Side-chain swaps in a minibinder against an aminoglycoside phosphotransferase domain

The surface covered by the binder was a patch of helices and loops, rich in aromatic and aliphatic side chains, on an aminoglycoside phosphotransferase domain-containing protein from Eubacteriales. Every structure and binding effect described here was predicted by computation, and none was measured.

Target sequence: MKNYKGTLLKHDKQFFIDRYIGILKLKDYHFSKLQLYIDYGDYLWDKVKLLPTGYCHGDMHYGNLLKTNYNEYILLDFDTSCYAYPMFDITLMCDATNYFELTPEEYDNSQKTYERFLNGYQKYRTINNDEYNSFYNWIAIRHFQLQATLVEVFGVNCINENYIDDQLDWLTQWINLCEKNR

Starting binder: MSILEIIIMFLIYLLENLGQKEEAKEFLDILNSISKYSEEELKELKEEVKKVVKEVKEELEKQ

This is the structural model for those sequences.
């Protein structure tokens, strides 16, 4: 892997959740809907924060790269799959959801891909029940992280209230799908 | 879906909102064929995407 010059990015609550919450506050998003984002983000983080961590593979600083130079943000590539949590890396490989439109088929396809991957993966590394169950929470966390990342790439004017509402609806649909398939 | 593909999807969304339907169509065609791209073609694509993202960001700032 090619070393990238920059500050090593922490893969913590700020990176995964709170970056986007900060953006929503900056845009004066409707208070009750913002609170839904905050509450769900806190729930999600509580489910994953104590999961086993590994070495983040690479010196790539996803947030710093996006903030320091527009032309450098495209240096993000497949190497960004190493975010300190092995279960997040597995999630990135298995997540079959569409960022803009969520359907029940995407839940089913994600689950099918995940189970197929785990059948091979667990020959090399055993995962515990909390790790196993975290996949569905990591998909929602990825959606938070992607929302923040896209705004950092394109600037705060790339989203408006309708867009933010649509992405909240995406997350609400994901909650419903997870509850139905529990 | 790779981060490059997600950026292209969002770029298509933004280009359509800006009334740039021809350029949005071009990126949609790219997205539909990207799985067949060689490493060199992906490298060239990344450079083109960087350029267009910068242009779109500047256009959004004019609003």
């Amino acid at each position: 892997m090619k070393n990238y010059k920059g500050t090593l990015l922490k893969h913590d609550k700020q990176f995964f959740i709170d970056r986007y919450i900060g953006i929503l506050k900056l845009k004066d998003y409707h208070f009750s809907k913002l609170q839904l984002y905050i509450d769900y983000g806190d729930y999600l983080w509580d489910k994953v924060k104590l999961l086993p961590t590994g070495y983040c593979h690479g010196d790539m600083h996803y947030g710093n790269l996006l903030k320091t130079n527009y032309n450098e943000y495209i240096l993000l590539d497949f190497d960004t799959s190493c975010y300190a949590y092995p279960m997040f890396d597995i999630t990135l490989m298995c997540d079959a959801t569409n960022y803009f439109e969520l359907t029940p088929e995407e839940y089913d396809n994600s689950q099918k891909t995940y189970e197929r991957f785990l059948n091979g993966y667990q020959k090399y590394r055993t995962i515990n029940n909390d790790e196993y169950n975290s996949f569905y929470n990591w998909i929602a966390i990825r959606h938070f992280q992607l929302q923040a990342t896209l705004v950092e790439v394109f600037g705060v004017n790339c989203i408006n209230e309708n867009y933010i509402d649509d992405q909240l609806d995406w997350l609400t649909q994901w909650i419903n799908l997870c509850e139905k398939n529990r | 879906m790779s981060i490059l593909e997600i950026i292209i999807m969002f770029l298509i969304y933004l280009l359509e909102n800006l009334g740039q339907k021809e350029e949005a169509k071009e990126f949609l065609d790219i997205l539909n064929s990207i799985s067949k791209y060689s490493e060199e073609e992906l490298k060239e694509l990344k450079e083109e995407v960087k350029k267009v993202v910068k242009e779109v960001k500047e256009e959004l700032e004019k609003q």

The binder met this surface mainly through its first and third helices. It was 63 residues long, and every residue named below with a higher number belongs to the target. Each mutant was built on the best design so far and compared with it.

1. The first mutant combined I7D, F10W and K50E. In helix 1, Ile7 had rested on the target's Phe154, and Phe10 among Phe100, Leu150, Phe154, Cys158 and Tyr163; Lys50 in helix 3 had no steady partner. The model suggested that the swaps greatly hindered recognition of the target. The binder shifted, Asp7 hydrogen-bonded to Tyr70, Glu50 lay against the same ring, and Trp10 lost Phe154 and Cys158. Putting a charge in place of a hydrophobic contact may have been costly.

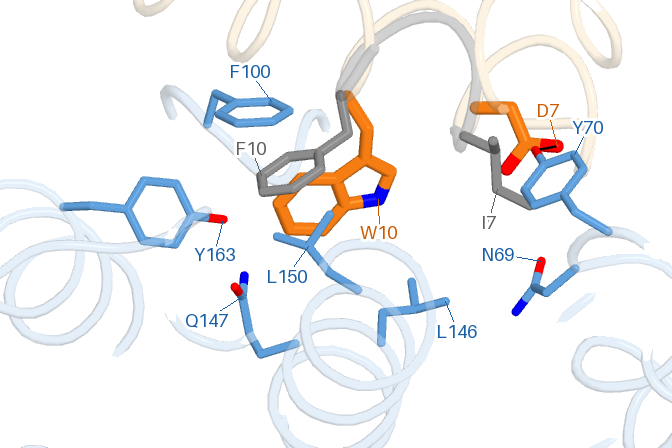
F10W and I7D near Tyr70, Phe100, Leu150 and Tyr163, with old side chains gray, new ones orange and target residues blue. Dashes in these pictures mark polar contacts in a single prediction; only those that persist from model to model count as bonds in the text.

2. Next came F10D, within that hydrophobic cluster, and K57F, where the helix 3 lysine had touched Tyr70 and Phe154. The pair was predicted to be strongly unfavorable for binding. The binder adopted another pose, with Asp10 forming a salt bridge to Arg142 and a hydrogen bond to Gln145, and Phe57 meeting Leu150. A carboxylate is costly to bury, which plausibly drove it from the cluster.

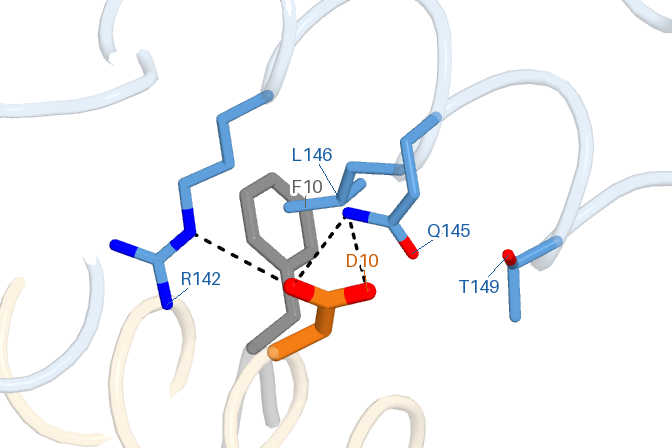
F10D near Arg142, Gln145 and Leu146, with the old binder laid onto the new pose.

3. L11R replaced a helix 1 leucine lying on Phe154, while K57L replaced the lysine beside Tyr70 and Phe154. Relative to the best design so far, this was a far poorer binder in the prediction. No reliable placement emerged, so there were no new contacts to interpret. A charged arginine at the hydrophobic face was one possible cause.

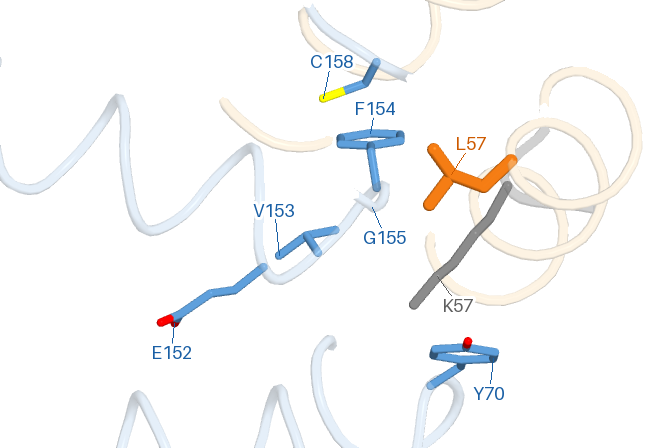
K57L near Tyr70, Val153 and Phe154, with the mutant laid onto the earlier design's pose.

4. K46L, V56I and L60V all fell in helix 3. Lys46 had touched Ile74, Val56 had grazed Phe154, and Leu60 had leaned on Asn157 and Cys158. Taken together, the swaps appeared binding-neutral in the model, and they were not kept. In a shifted pose, Leu46 and Ile56 had no lasting partners, while Val60 retained the leucine's. The lost contacts were probably peripheral.

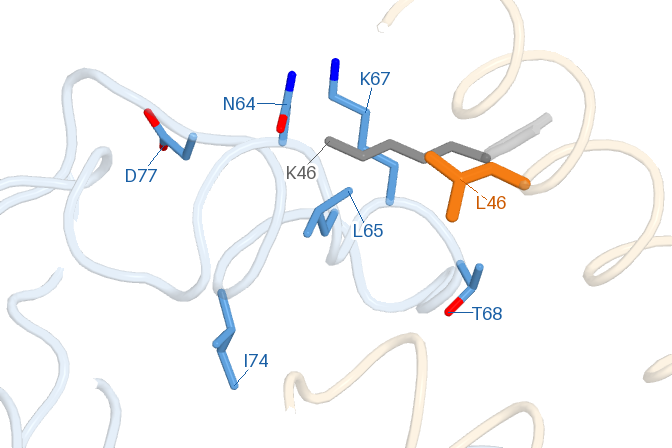
K46L near Lys67, Thr68 and Ile74.

5. F10W was joined by V56L and L60N, altering the ring in the cluster, the valine skimming Phe154 and the leucine on Asn157 and Cys158. The computation indicated that the set probably impaired binding severely. Trp10 kept the old partners and hydrogen-bonded to Tyr163, Leu56 reached Phe154, Asn60 bonded to that residue's backbone, and Lys57 met Val153. However, the binder moved and its Tyr13 left Phe100. The added hydrogen bonds may not have repaid the disturbed packing.

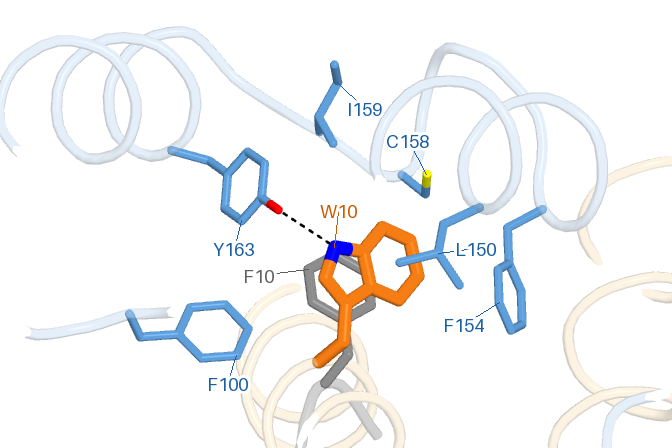
F10W among Phe100, Leu150, Phe154, Cys158 and Tyr163.

6. V49L changed a helix 3 residue with no steady target contact, and K57R changed the lysine on Tyr70 and Phe154. When they were put into the binder, predicted affinity fell sharply. The binder sat in a different pose, with Arg57 against Cys158 and hydrogen-bonded to its backbone; Leu49 found no partner. These contacts did not explain why such conservative swaps cost so much.

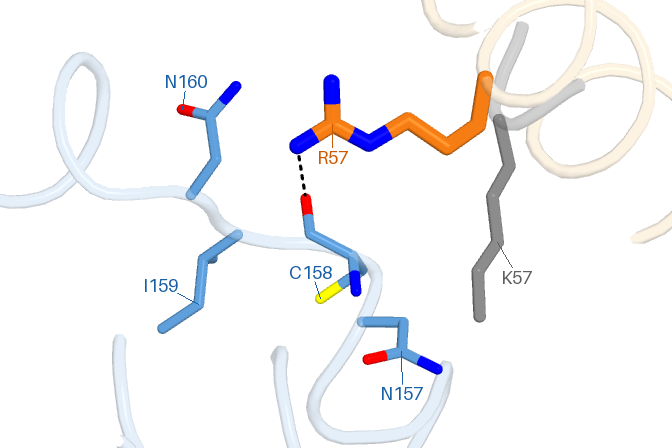
K57R near Asn157, Cys158 and Ile159, with the old binder laid onto the new pose.

7. I7V shortened the isoleucine on Phe154, and F10W again enlarged the ring in the cluster. The model suggested that the pair hindered recognition. As the binder shifted, Val7 moved to Leu75 and Leu76, and Lys50 also reached Leu76. Trp10 added Ile159 and a hydrogen bond to Tyr99. All the Trp10 mutants had shifted and fared worse, hinting that the indole was too bulky, although it was never tried alone.

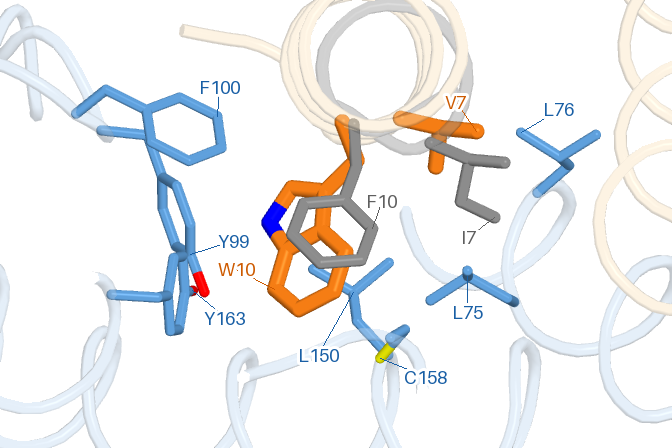
F10W and I7V near Leu75, Leu76, Tyr99, Phe100 and Tyr163.

8. I3L, I6V and M9Q lay early in helix 1, where Ile3 had touched Leu76, Ile6 had touched Leu146 and Leu150, and Met9 had touched Phe100. The combination was predicted to be favorable for binding and became the best design so far. Leu3 stayed on Leu76, Val6 sat against Tyr99 and Leu146, and Gln9 hydrogen-bonded to Asn98 while still lying on Phe100. An amide may have suited this partly polar loop, but the credit belonged to the swaps jointly.

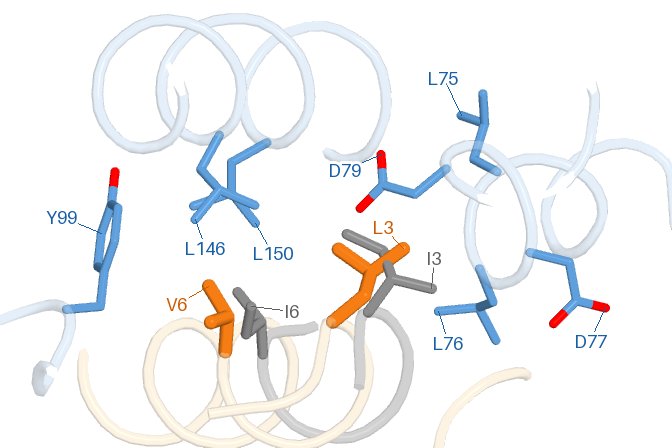
I3L and I6V near Leu76, Tyr99, Leu146 and Leu150.

9. M1L and K54S followed. The terminal Met1 had touched Asn98 and used its backbone to hydrogen-bond with Asp95 and Arg142; Lys54 in helix 3 had no regular partner. Relative to the best design so far, the mutant was a roughly equivalent binder in the prediction and was set aside. Leu1 kept both backbone bonds, which need no particular side chain, and Ser54 stayed free. The pose shifted and both Leu1 and Gln9 lost their links to Asn98, suggesting that these were dispensable.

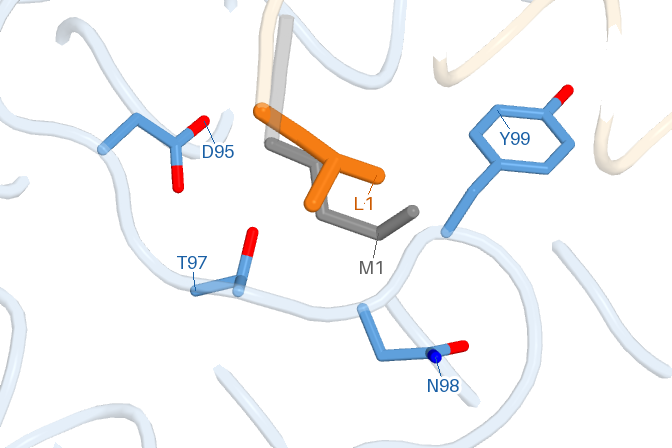
M1L near Asp95, Thr97 and Asn98.

10. Q9N, F10L and Y13Q shrank the helix 1 residues that had met Asn98 and Phe100, the hydrophobic cluster, and Phe100 and Tyr163, respectively. Together they appeared neutral for computed binding and were not adopted. Asn9 kept only Phe100, Leu10 kept Leu150 and Phe154, and Gln13 just brushed Phe100. In the shifted pose, Met1 gained a backbone bond to Thr97 and contact with Tyr99 and Phe100, perhaps offsetting the losses.

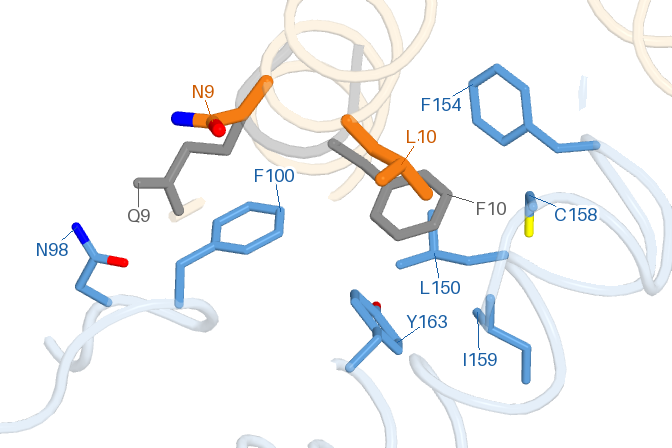
F10L and Q9N near Asn98, Phe100, Leu150 and Phe154.

11. Y13F removed the hydroxyl from the ring on Phe100 and Tyr163, while K50E and V52L changed helix 3 residues without steady contacts. By the model's account, they probably made no difference to binding, and the best design so far stood. Phe13 kept both aromatic partners, Glu50 touched Leu75, and Leu52 remained free. The hydroxyl seemed unnecessary, and K50E looked an unlikely sole cause of the first mutant's decline.

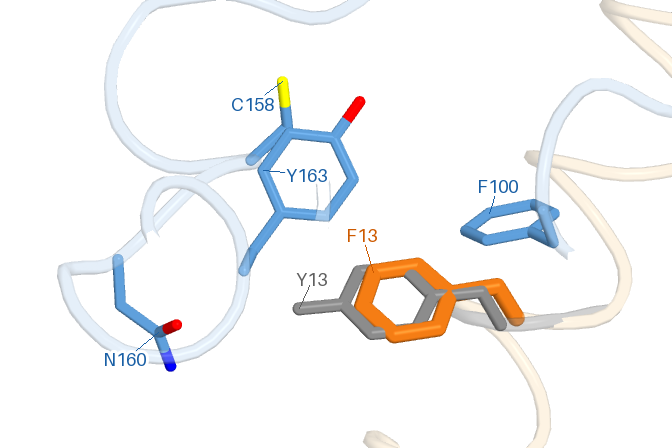
Y13F near Phe100 and Tyr163.

12. In helix 3, E47V replaced a residue with no lasting partner, and V53Y replaced a valine on Phe154. With both in the binder, predicted affinity held, and neither was retained. Val47 stayed free, while Tyr53 spanned Leu75, Val153 and Phe154 and hydrogen-bonded to Asn71 and the Val153 backbone. Lys54 formed a salt bridge with Glu72. These gains may have been canceled as Phe10 traded Phe100 for Ile159 and Lys57 left Phe154.

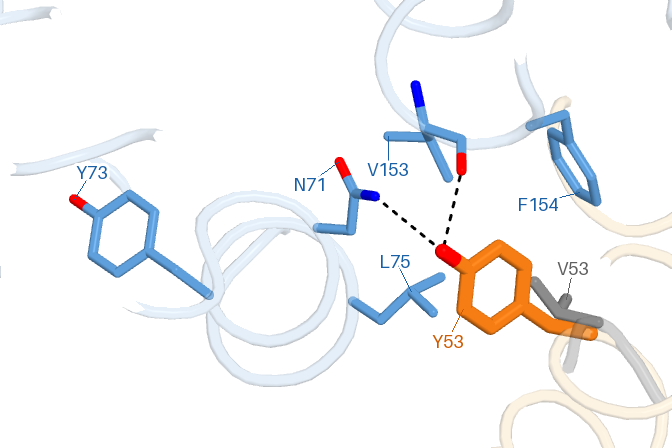
V53Y near Asn71, Leu75, Val153 and Phe154.

13. V6F enlarged the valine on Tyr99 and Leu146, and K57I replaced the lysine on Phe154. The model suggested that recognition was essentially unaffected, so the pair was not carried forward. Phe6 additionally reached Phe100 and Leu150, and Ile57 added Cys158. The binder shifted, however, pulling Phe10 off Phe154 and breaking the Gln9 hydrogen bond to Asn98. The extra bulk seemed to redistribute the packing without improving it.

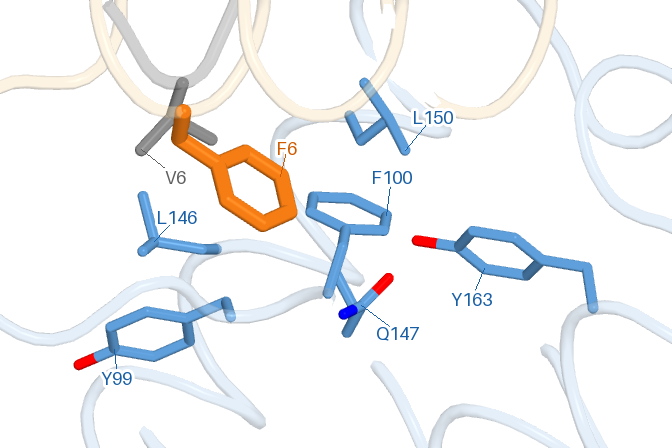
V6F near Tyr99, Phe100, Leu146 and Leu150.

14. V49L and K57R were now applied to the design carrying I3L, I6V and M9Q. Val49 had no steady partner, and Lys57 lay on Phe154. The pair was predicted to be favorable for binding, giving a new best design so far. Leu49 stayed clear of the target, while Arg57 kept Phe154 and hydrogen-bonded to the backbones of Glu152 and Val153. A guanidinium group suits exposed carbonyls near a helix end, although Leu49 could have helped indirectly. The same swaps had fared badly in mutant 6, so their effect depended on the changes in helix 1.

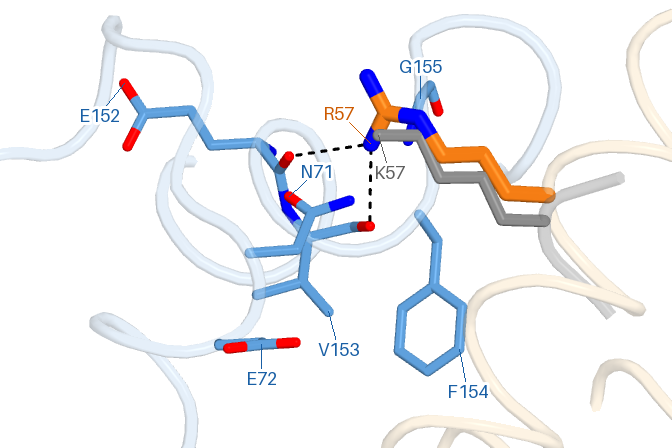
K57R near Glu152, Val153 and Phe154.

15. Y13F, V53D and R57K altered the ring on Phe100 and Tyr163, the valine on Phe154, and the arginine bonded to Glu152 and Val153. Relative to the best design so far, the mutant was predicted to be a much poorer binder. Phe13 kept its partners, Lys57 lost the bond to Glu152, and Asp53 lay against Phe154. Since Y13F had been tolerated earlier, the likelier causes were the lost bond and a carboxylate pressed against a hydrophobic ring.

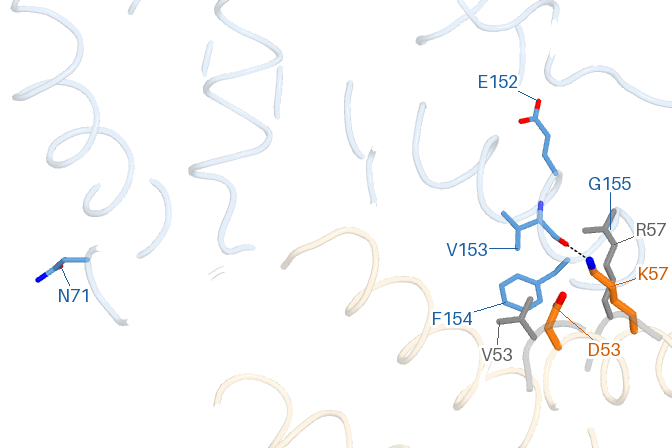
R57K and V53D near Glu152, Val153 and Phe154.

16. M1S, Q9W and V56F replaced the methionine at Asp95, Asn98 and Arg142, the glutamine at Asn98 and Phe100, and the valine grazing Phe154. As a group, they appeared to disfavor binding strongly in the model. Ser1 kept only the Arg142 bond, Trp9 spread over Asn98, Tyr99 and Phe100, and Phe56 had no steady partner. Val6 also left Leu146, and the binder's Leu14 left Cys158, so the bulky indole may have pried helix 1 loose.

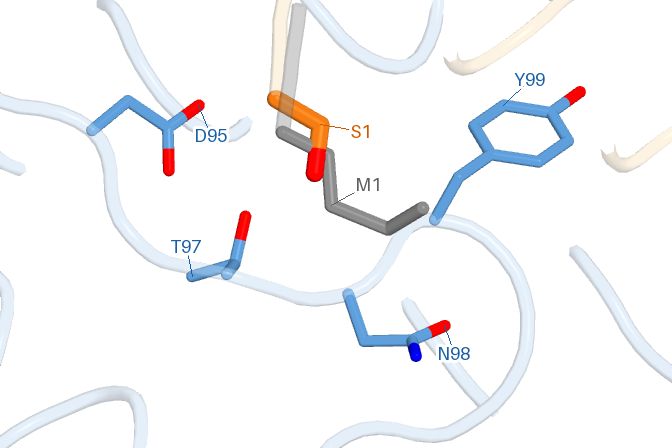
M1S near Asp95, Thr97 and Asn98.

17. L11F and V53A changed residues lying on Phe154, and L60V changed the leucine that touched Asn157 and Cys158 and bonded to Asn157 through its backbone. The prediction was that they probably impaired binding by a wide margin. The packing partners all remained, but the Asn157 hydrogen bond disappeared. L60V had been tolerated in mutant 4, so a poorer fit around Phe154 was plausible, though the contacts did not settle it.

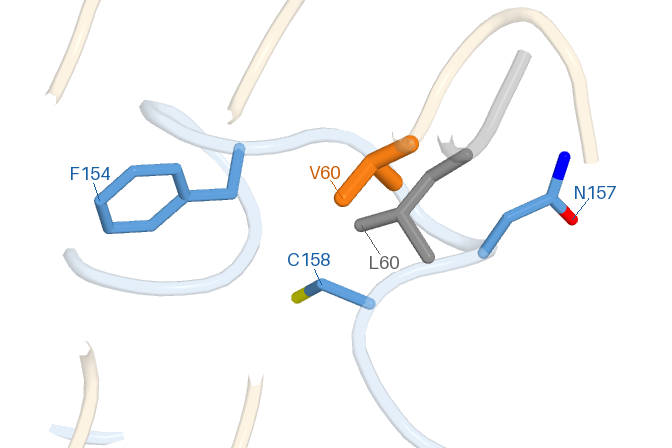
L60V near Phe154, Asn157 and Cys158.

18. Y13F, at the ring on Phe100 and Tyr163, was paired with K50R, at a lysine without a steady partner. When both were put into the binder, predicted affinity held, and the best design so far was unchanged. Phe13 preserved the aromatic contacts and Arg50 stayed free, again suggesting that the hydroxyl contributed little.

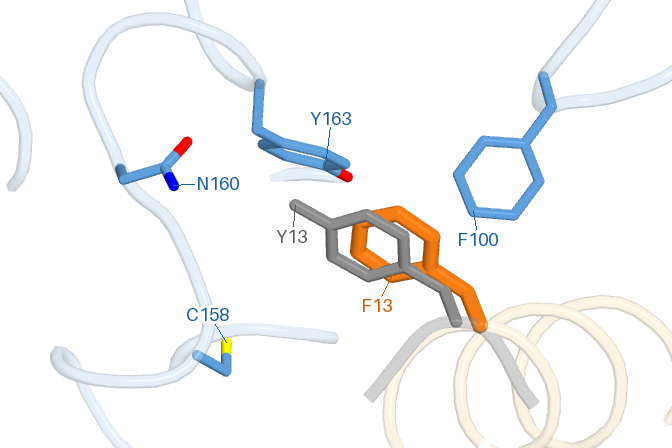
Y13F beside Phe100 and Tyr163.

The best design overall was mutant 14, carrying I3L, I6V, M9Q, V49L and K57R. It was predicted to bind far better than the starting design, and its interface was modelled with confidence.

Final binder: MSLLEVIIQFLIYLLENLGQKEEAKEFLDILNSISKYSEEELKELKEELKKVVKEVREELEKQ

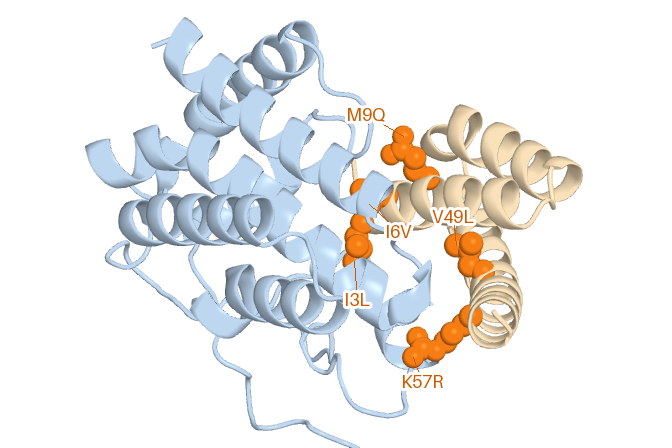
The whole final complex, with the target pale blue, the binder pale orange and the side chains that differ from the start as orange spheres.

The predictions favored a hydrophobic face built around the target's Phe154, supplied by the binder's Ile7, Phe10, Leu11, Leu14 and Val53. Phe10 also reached Phe100, Leu150, Cys158 and Tyr163, and leucine was tolerated there in one combination. Position 13 accepted either tyrosine or phenylalanine against Phe100 and Tyr163, position 6 suited a hydrophobic side chain near Tyr99 and Leu146, and position 60 suited an aliphatic one beside Asn157 and Cys158.

At the rim, the predictions favored polar links: the Met1 backbone to Asp95 and Arg142, glutamine at position 9 beside Asn98, and arginine at position 57 reaching the Glu152 and Val153 backbones, the last only with the revised helix 1. They disfavored mutants carrying a charge at positions 7, 10, 11 or 53, or tryptophan at 9 or 10, although each of those swaps came with others. Added contacts often brought no predicted gain when existing packing was disturbed.